User: An arginine on one of the target's helices sits among side chains from both chains of an antibody Fv. The target is a DUF423-domain-containing protein from Dimargaritaceae, possibly just one domain of it.

Target: MASLISHTLFWRLGCVLGASGVGLGAYGSHGFPRQVNGDEQRVGQWRTAVQYQMMHSLALLAAAYSKRSLVASAFLASGTVLFSGTLYLRALNPDQFSGLRRLAPTGGMLLIFGWLALAV

Starting antibody: VH: EVQLVESGGGLVQPGGSLRLSCAASGFTFIFYEMNWVRQAPGKGLEWVGFIAGFLVEQTTEYSTSVKGRFTISRDNSKNTLYLQMNSLRAEDTAVYYCARSFLTSGMDFWGQGTLVTVSS VL: DIQMTQSPSSLSASVGDRVTITCRASSSVSGLHWYQQKPGKAPKLLIYDASKLQSGVPSRFSGSGSGTDYTLTISSLQPEDFATYYCQQDKSDKLTFGQGTKLEIK

Here is the predicted structure of the unmutated complex.
């Protein structure tokens, strides 16, 4: 019972991340480059954040659908939020969020563990 | 065994350019943030800049003293870090070290340095 | 951006002495690291993340502190410890070193 509810919650989170990723991608193509006057590094950070959010929203859906592992879903979800979330924040305000520099690579490590946990 | 070997140092005239290389071996290069640190003769350590590793390797930062003149890049297929120095000035005269770091570990391994002398 | 000020700038001490070097940041930091450098050599990491001892570093070295004030302590000075010591902050994207503390034999 509790594990079925948890897989459903991760499925819904995957859907939200997918939908919001499309919206953030649209902003990243038109609005954000204008907001930062074409700053290549910040635009690139935004693009990478969208790319990873979209990829791992699908991974999260697959994990939830297969019901393979709640541990894998937790790593994929937390890794996506840390990786893409940090990149969005640092792209929006690099000075204010410079202290979060390590959260993106930490999120990337969580994503690796999430993928490996799906194999078990 | 971890190794970092700098090369490309030498004598250059003010306004000139020089490219330093740092050959890495004995560790998984792509996971590491790579730093350039310099030390003018008889002076302390000065951070020059870094290039991120692990998924965000396009992210670079530079000290204000070199920003706009120096460019850090890496070639993960060759396990090599580069420093392109343009518009060199006498105050850029220093021993240049490369150093790796990962998350909160600090710069846990350093090369032996290569000397750059900017003089007419 | 973040300036790191070490105190003292130089210090004379005898073998066996307890030595304390301080590092003050201009604003709150985390990821404070300590390095040792001997003449003609590359720096060597001693302490990372304020208090964690790097592998292969003798236990007589210790670090403490948080926020803006950090301390490196050598509990019983040995002949090989005469060197210059640097702190380094790792919170912001623009990393900075302290100006160094030269430790000399008395």
């Amino acid at each position: 019972m509790a594990s079925l509810i948890s897989h459903t919650l991760f499925w819904r989170l995957g859907c939200v991340l997918g939908a919001s990723g499309v919206g953030l991608g649209a902003y990243g193509s038109h609005g954000f480059p204008r907001q930062v006057n074409g700053d290549e590094q910040r635009v690139g950070q935004w693009r990478t954040a969208v790319q990873y959010q979209m990829m791992h929203s699908l991974a999260l859906l697959a994990a939830a659908y297969s019901k393979r592992s709640l541990v894998a879903s937790a790593f994929l979800a937390s890794g996506t939020v840390l990786f893409s979330g940090t990149l969005y924040l640092r792209a929006l305000n690099p000075d204010q969020f410079s202290g979060l520099r390590r959260l993106a690579p930490t999120g990337g490590m969580l994503l690796i563990f999430g993928w490996l946990a799906l194999a078990v | 065994e971890v190794q970092l070997v700098e090369s490309g140092g030498g004598l250059v005239q003010p306004g000139g350019s020089l490219r330093l290389s740092c050959a890495a071996s004995g560790f998984t290069f792509i996971f590491y943030e790579m730093n350039w640190v310099r030390q003018a003769p008889g002076k302390g350590l000065e951070w020059v800049g870094f290039i991120a590793g692990f998924l965000v390797e396009q992210t670079t930062e530079y000290s204000t003293s070199v920003k706009g003149r120096f460019t850090i890049s890496r070639d993960n297929s060759k396990n090599t870090l580069y420093l392109q120095m343009n518009s060199l000035r006498a105050e850029d005269t220093a021993v240049y070290y490369c150093a790796r770091s990962f998350l909160t570990s600090g710069m846990d391994f350093w090369g032996q340095g290569t000397l750059v002398t900017v003089s007419s | 951006d973040i300036q790191m000020t070490q105190s003292p700038s130089s210090l004379s001490a005898s073998v066996g002495d307890r030595v304390t070097i301080t590092c003050r940041a201009s604003s709150s930091v985390s990821g404070l690291h300590w390095y040792q450098q001997k003449p003609g050599k590359a720096p060597k990491l001693l302490i990372y993340d304020a208090s964690k001892l790097q592998s292969g570093v003798p236990s007589r070295f210790s670090g403490s502190g948080s926020g803006t004030d950090y301390t490196l302590t050598i509990s019983s000075l040995q002949p090989e410890d005469f060197a210059t010591y640097y702190c380094q902050q790792d919170k912001s994207d623009k990393l900075t070193f302290g100006q160094g503390t030269k430790l000399e034999i008395k």

How should I read this complex?

Model: That residue is target Arg101, with numbering sequential along each chain, not by an antibody scheme. All structures and outcomes here are computed, not measured. Each variant is compared with the parent, the best design so far.

User: Heavy-chain Glu33 salt-bridges target Arg101, and heavy-chain Gln58 grazes target Gln41. Should replacing Glu33 with Gln and Gln58 with Asn weaken binding?

Model: Yes, predicted binding is worse, and no reliable pose emerges. Losing the charge may matter, but the replacements are not separated.

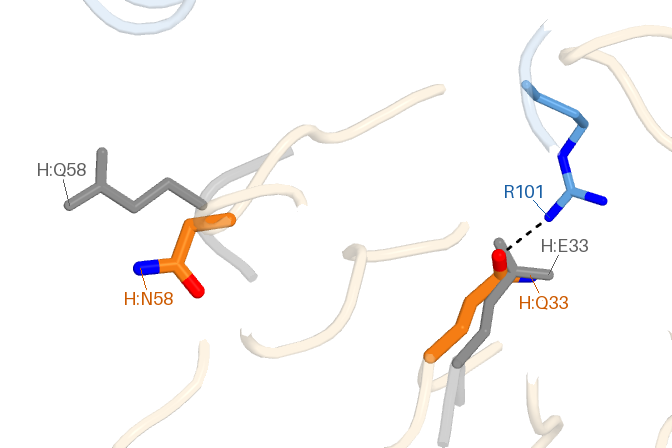
Heavy-chain Glu33 to Gln and Gln58 to Asn near target Arg101, with old side chains gray, new ones orange and target residues blue. The close-ups each come from a single predicted structure, whose polar contacts are dashed; a bond that most other predictions lack is treated as absent in the text.

User: Is heavy-chain Gln58 to Met with light-chain Asp93 to Gly an improvement? Asp93 salt-bridges target Arg90 and rests against Ser98.

Model: No, it is a large predicted step backward, with uncertain placement. Glycine cannot pair with arginine, a plausible cause.

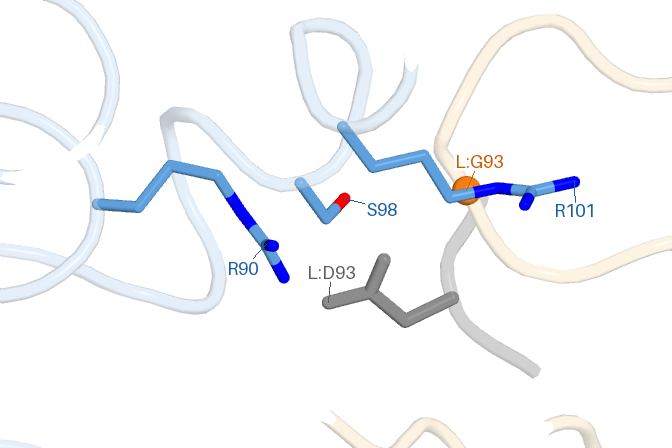
Light-chain Asp93 to Gly, with target Arg90, Ser98 and Arg101.

User: Heavy-chain Val56 contacts target Phe83 and Leu87, while light-chain Asp90 bridges target Arg101 and Arg102. Better or worse after Val56 to Ile and Asp90 to Thr?

Model: Far worse, the prediction says, with no dependable pose. Removing a charge shared by two arginines looks costly, though isoleucine could also crowd its neighbours.

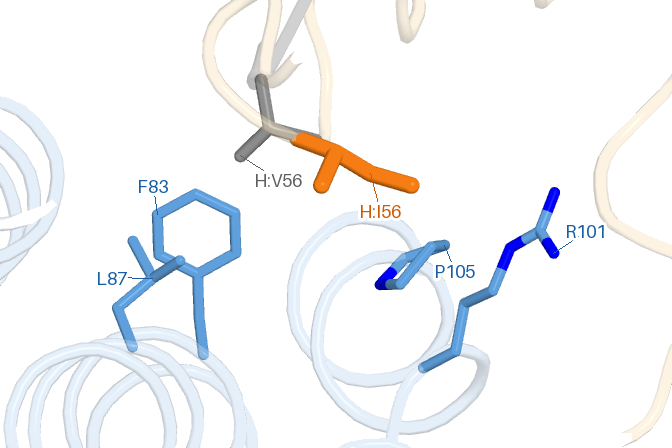
Heavy-chain Val56 to Ile, with target Phe83, Leu87, Arg101 and Pro105.

User: Are heavy-chain Phe54 to Tyr and Thr104 to Asp worth it? Phe54 lies against target Gly108, Met109 and Ile112; Thr104 brushes target Arg102.

Model: Probably not; binding is predicted to fall, and the pose is unresolved. A hydroxyl may suit that nonpolar patch poorly, or the aspartate may be responsible.

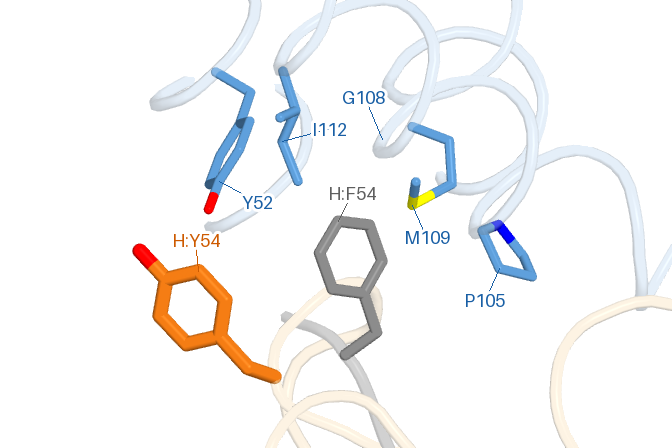
Heavy-chain Phe54 to Tyr, with target Gly108, Met109 and Ile112.

User: Any penalty from light-chain Gly31 to Leu and Lys91 to Phe? Gly31 has no steady contact, and Lys91 skims target Ser98 and Gly99.

Model: None; it is a predicted bonus, and this variant becomes the parent. Leu31 packs against target Arg102, and Phe91 covers Gly99. Added nonpolar contact may help, as may removing a positive charge near the arginines.

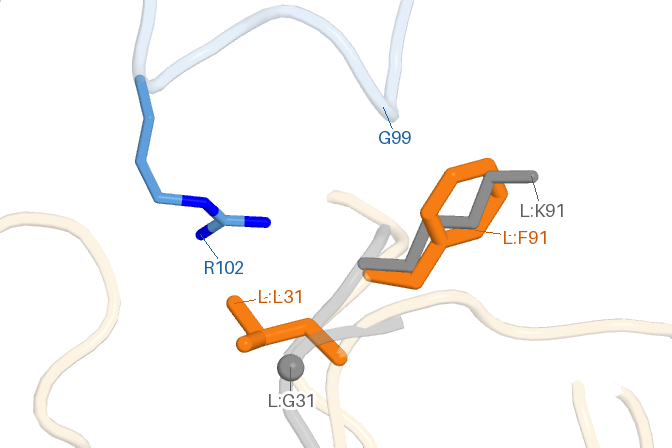
Light-chain Lys91 to Phe and Gly31 to Leu, with target Gly99 and Arg102.

User: Predict how heavy-chain Thr104 to Leu with light-chain Asp90 to Asn affects complex formation. Thr104 grazes target Arg102; Asp90 bridges Arg101 and Arg102 and makes a backbone hydrogen bond to the latter.

Model: It is predicted to be strongly disfavoured, without a trustworthy pose. Asparagine keeps aspartate's shape but not its charge, so the salt bridges are again suspects.

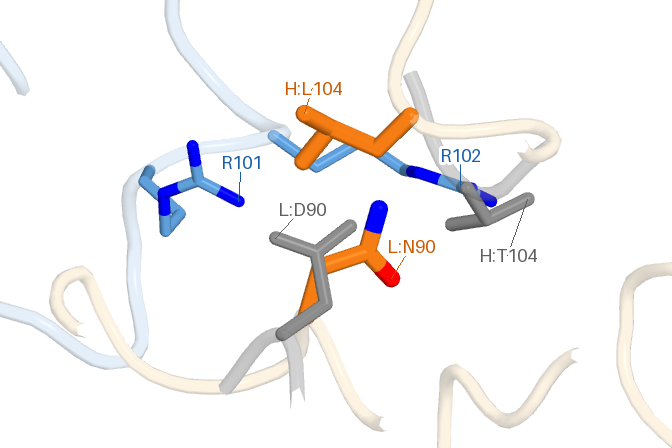
Light-chain Asp90 to Asn and heavy-chain Thr104 to Leu, with target Arg101 and Arg102.

User: Should heavy-chain Ala52 to Leu with Val56 to Ala bind worse? Ala52 has no consistent contact; Val56 touches target Phe83 and Leu87.

Model: No, it is expected to bind better and becomes the parent. Leu52 packs against target Arg101, while Ala56 only brushes Pro105. Heavy-chain Leu55 gains target Pro105, and heavy-chain Glu57 reaches Gln45 and hydrogen-bonds to Thr48. The loop seems to resettle favourably, although heavy-chain Glu33 loses its salt bridge and Phe54 loses target Pro105 and Gly108.

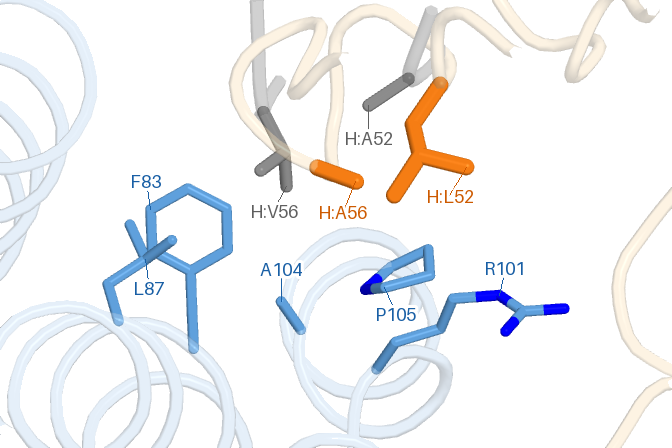
Heavy-chain Val56 to Ala and Ala52 to Leu, with target Phe83, Leu87, Arg101 and Pro105.

User: Heavy-chain Phe50 packs against target Arg101. Heavy-chain Leu103 contacts target Arg102 and Pro105. Do Phe50 to Trp and Leu103 to Arg improve things?

Model: No, they are a predicted setback. Trp50 still meets target Arg101. Arg103 keeps a backbone hydrogen bond to target Arg102 and adds a hydrogen bond to Thr106, but loses leucine's packing. That loss, or positive charge beside the arginines, may contribute.

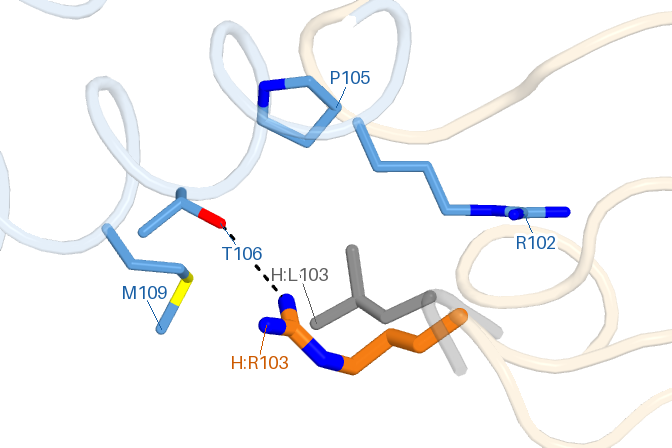
Heavy-chain Leu103 to Arg, with target Arg102, Pro105 and Thr106.

User: Better or worse after heavy-chain Glu57 to Pro and light-chain Phe91 to Gly? Glu57 touches target Gln45 and hydrogen-bonds to Thr48; Phe91 covers target Gly99.

Model: Worse, as modelled. Pro57 contacts target Gln45, Thr48 and Leu87 without the hydrogen bond, and Gly91 hardly reaches Gly99. Either loss could explain it.

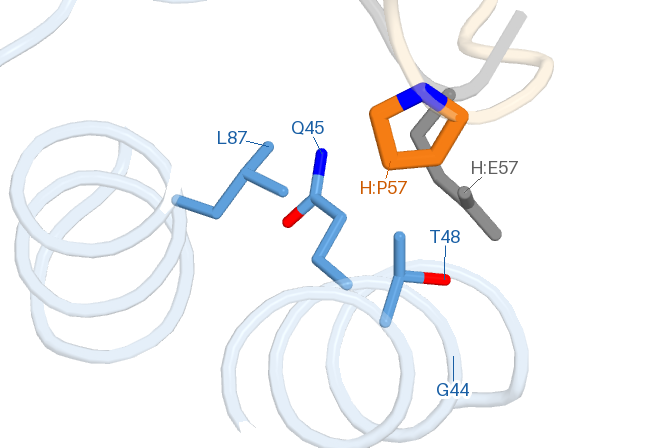
Heavy-chain Glu57 to Pro, with target Gln45, Thr48 and Leu87.

User: Is heavy-chain Phe50 to Leu with light-chain Phe91 to Tyr worthwhile? Those rings rest on target Arg101 and Gly99, respectively.

Model: Probably not; weaker binding is predicted. Leu50 keeps its contact, but Tyr91 only skims target Gly99 and Arg102. The pose shifts, and heavy-chain Leu55 leaves target Pro105 and Gly108. Phenylalanine may simply fit better at one or both positions.

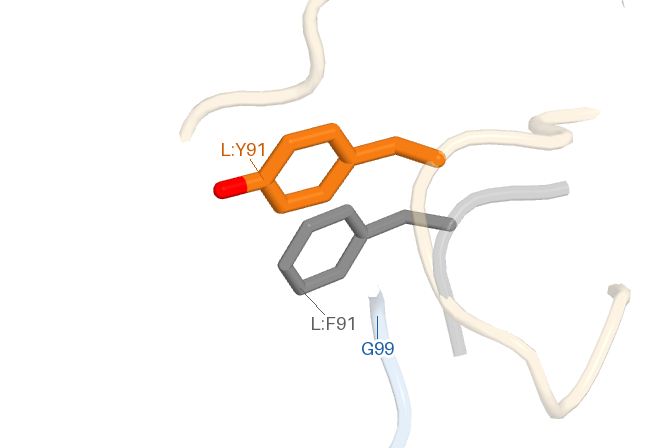
Light-chain Phe91 to Tyr, with target Gly99.

User: Any penalty from heavy-chain Leu55 to Tyr and light-chain Phe91 to Leu? Leu55 sits on target Pro105 and Gly108, and Phe91 on Gly99.

Model: Yes, a large predicted penalty, with no settled pose. Tyrosine may be too bulky against that helix, and leucine lacks a flat face to lay on glycine.

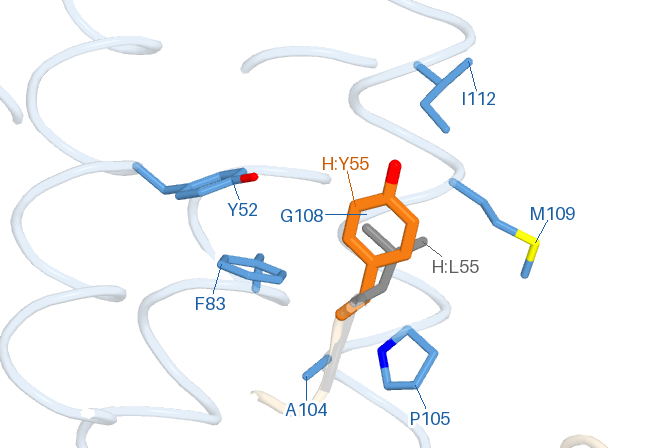
Heavy-chain Leu55 to Tyr, with target Pro105 and Gly108.

User: Predict the effect of heavy-chain Phe102 to Leu and light-chain Ser92 to Thr. Phe102 contacts target Met109; Ser92 makes a backbone hydrogen bond to target Arg101.

Model: Complex formation is predicted to be about unchanged, so the parent stays. Thr92 keeps the bond, while Leu102 has no steady contact, suggesting the ring is dispensable.

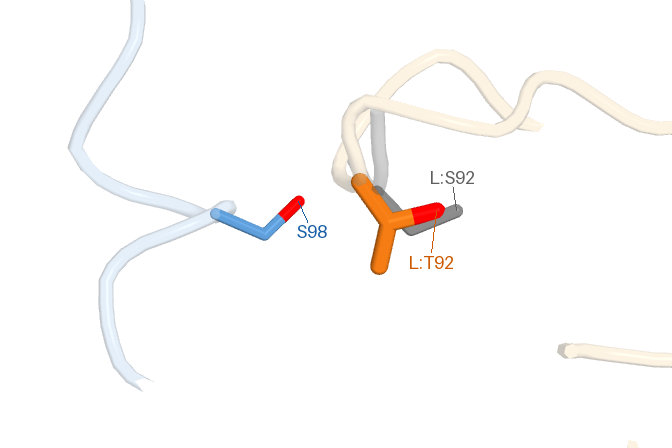
Light-chain Ser92 to Thr, with target Ser98.

User: Heavy-chain Phe54 now just brushes target Tyr52. Light-chain Asp93 bridges target Arg90 and Arg101 and hydrogen-bonds to Ser98. Should Phe54 to Trp with Asp93 to Asn bind worse?

Model: Yes, far worse in the prediction, with doubtful placement. Both variants neutralising Asp93 fare badly, implicating its charge, though tryptophan's bulk could contribute.

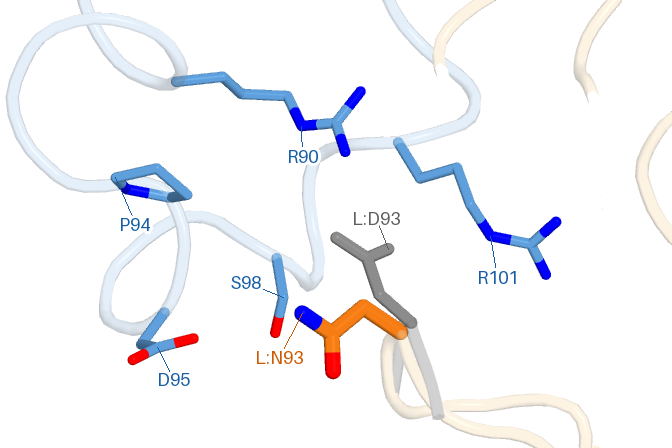
Light-chain Asp93 to Asn, with target Arg90, Ser98 and Arg101.

User: Is heavy-chain Thr104 to Leu with light-chain Leu95 to Gln an improvement? They graze target Arg102 and Arg101, respectively.

Model: Yes, a predicted improvement, and it is carried forward. Both contacts remain marginal. Heavy-chain Glu33 regains its bridge to target Arg101, but other contacts are lost, so the gain lacks a clear explanation. Leu104 being acceptable here points to light-chain Asp90 to Asn as the earlier problem, albeit in a different parent.

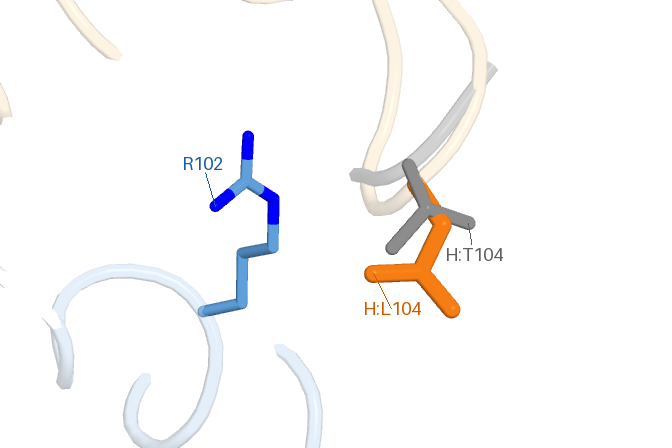
Heavy-chain Thr104 to Leu, with target Arg102.

User: Which design is best overall?

Model: That last variant, with a confidently modelled interface and far better predicted binding than the start. It carries heavy-chain Leu52, Ala56 and Leu104, and light-chain Leu31, Phe91 and Gln95.

Final antibody: VH: EVQLVESGGGLVQPGGSLRLSCAASGFTFIFYEMNWVRQAPGKGLEWVGFILGFLAEQTTEYSTSVKGRFTISRDNSKNTLYLQMNSLRAEDTAVYYCARSFLLSGMDFWGQGTLVTVSS VL: DIQMTQSPSSLSASVGDRVTITCRASSSVSLLHWYQQKPGKAPKLLIYDASKLQSGVPSRFSGSGSGTDYTLTISSLQPEDFATYYCQQDFSDKQTFGQGTKLEIK

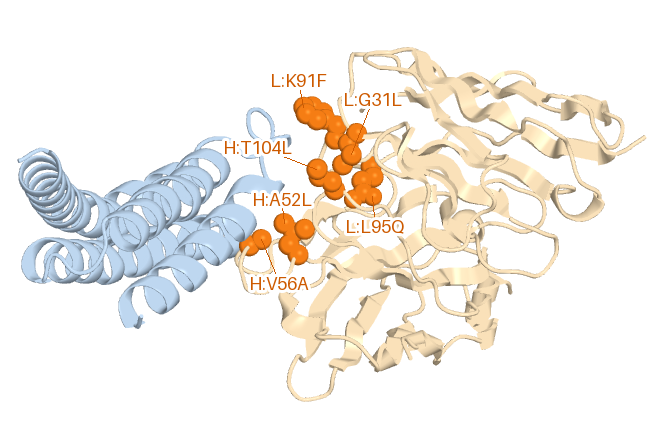
The final complex, target pale blue and antibody pale orange, with side chains changed from the start as orange spheres.

User: What does this target want from a binder?

Model: The predictions favour acids facing target Arg90, Arg101 and Arg102, especially light-chain Asp90 and Asp93; heavy-chain Glu33's bridge comes and goes. They also favour nonpolar packing: heavy-chain Phe50 and Leu52 against target Arg101, heavy-chain Leu55 and Leu103 around target Pro105, and light-chain Phe91 over target Gly99. Polar heavy-chain Glu57, Thr59 and Thr60 supply hydrogen bonds to target Thr48, Gln45 and Gln41.

They discourage neutralising those aspartates, adding positive charge near the arginines, and enlarging heavy-chain positions 54 and 55. Since replacements come in pairs, each individual preference remains an inference.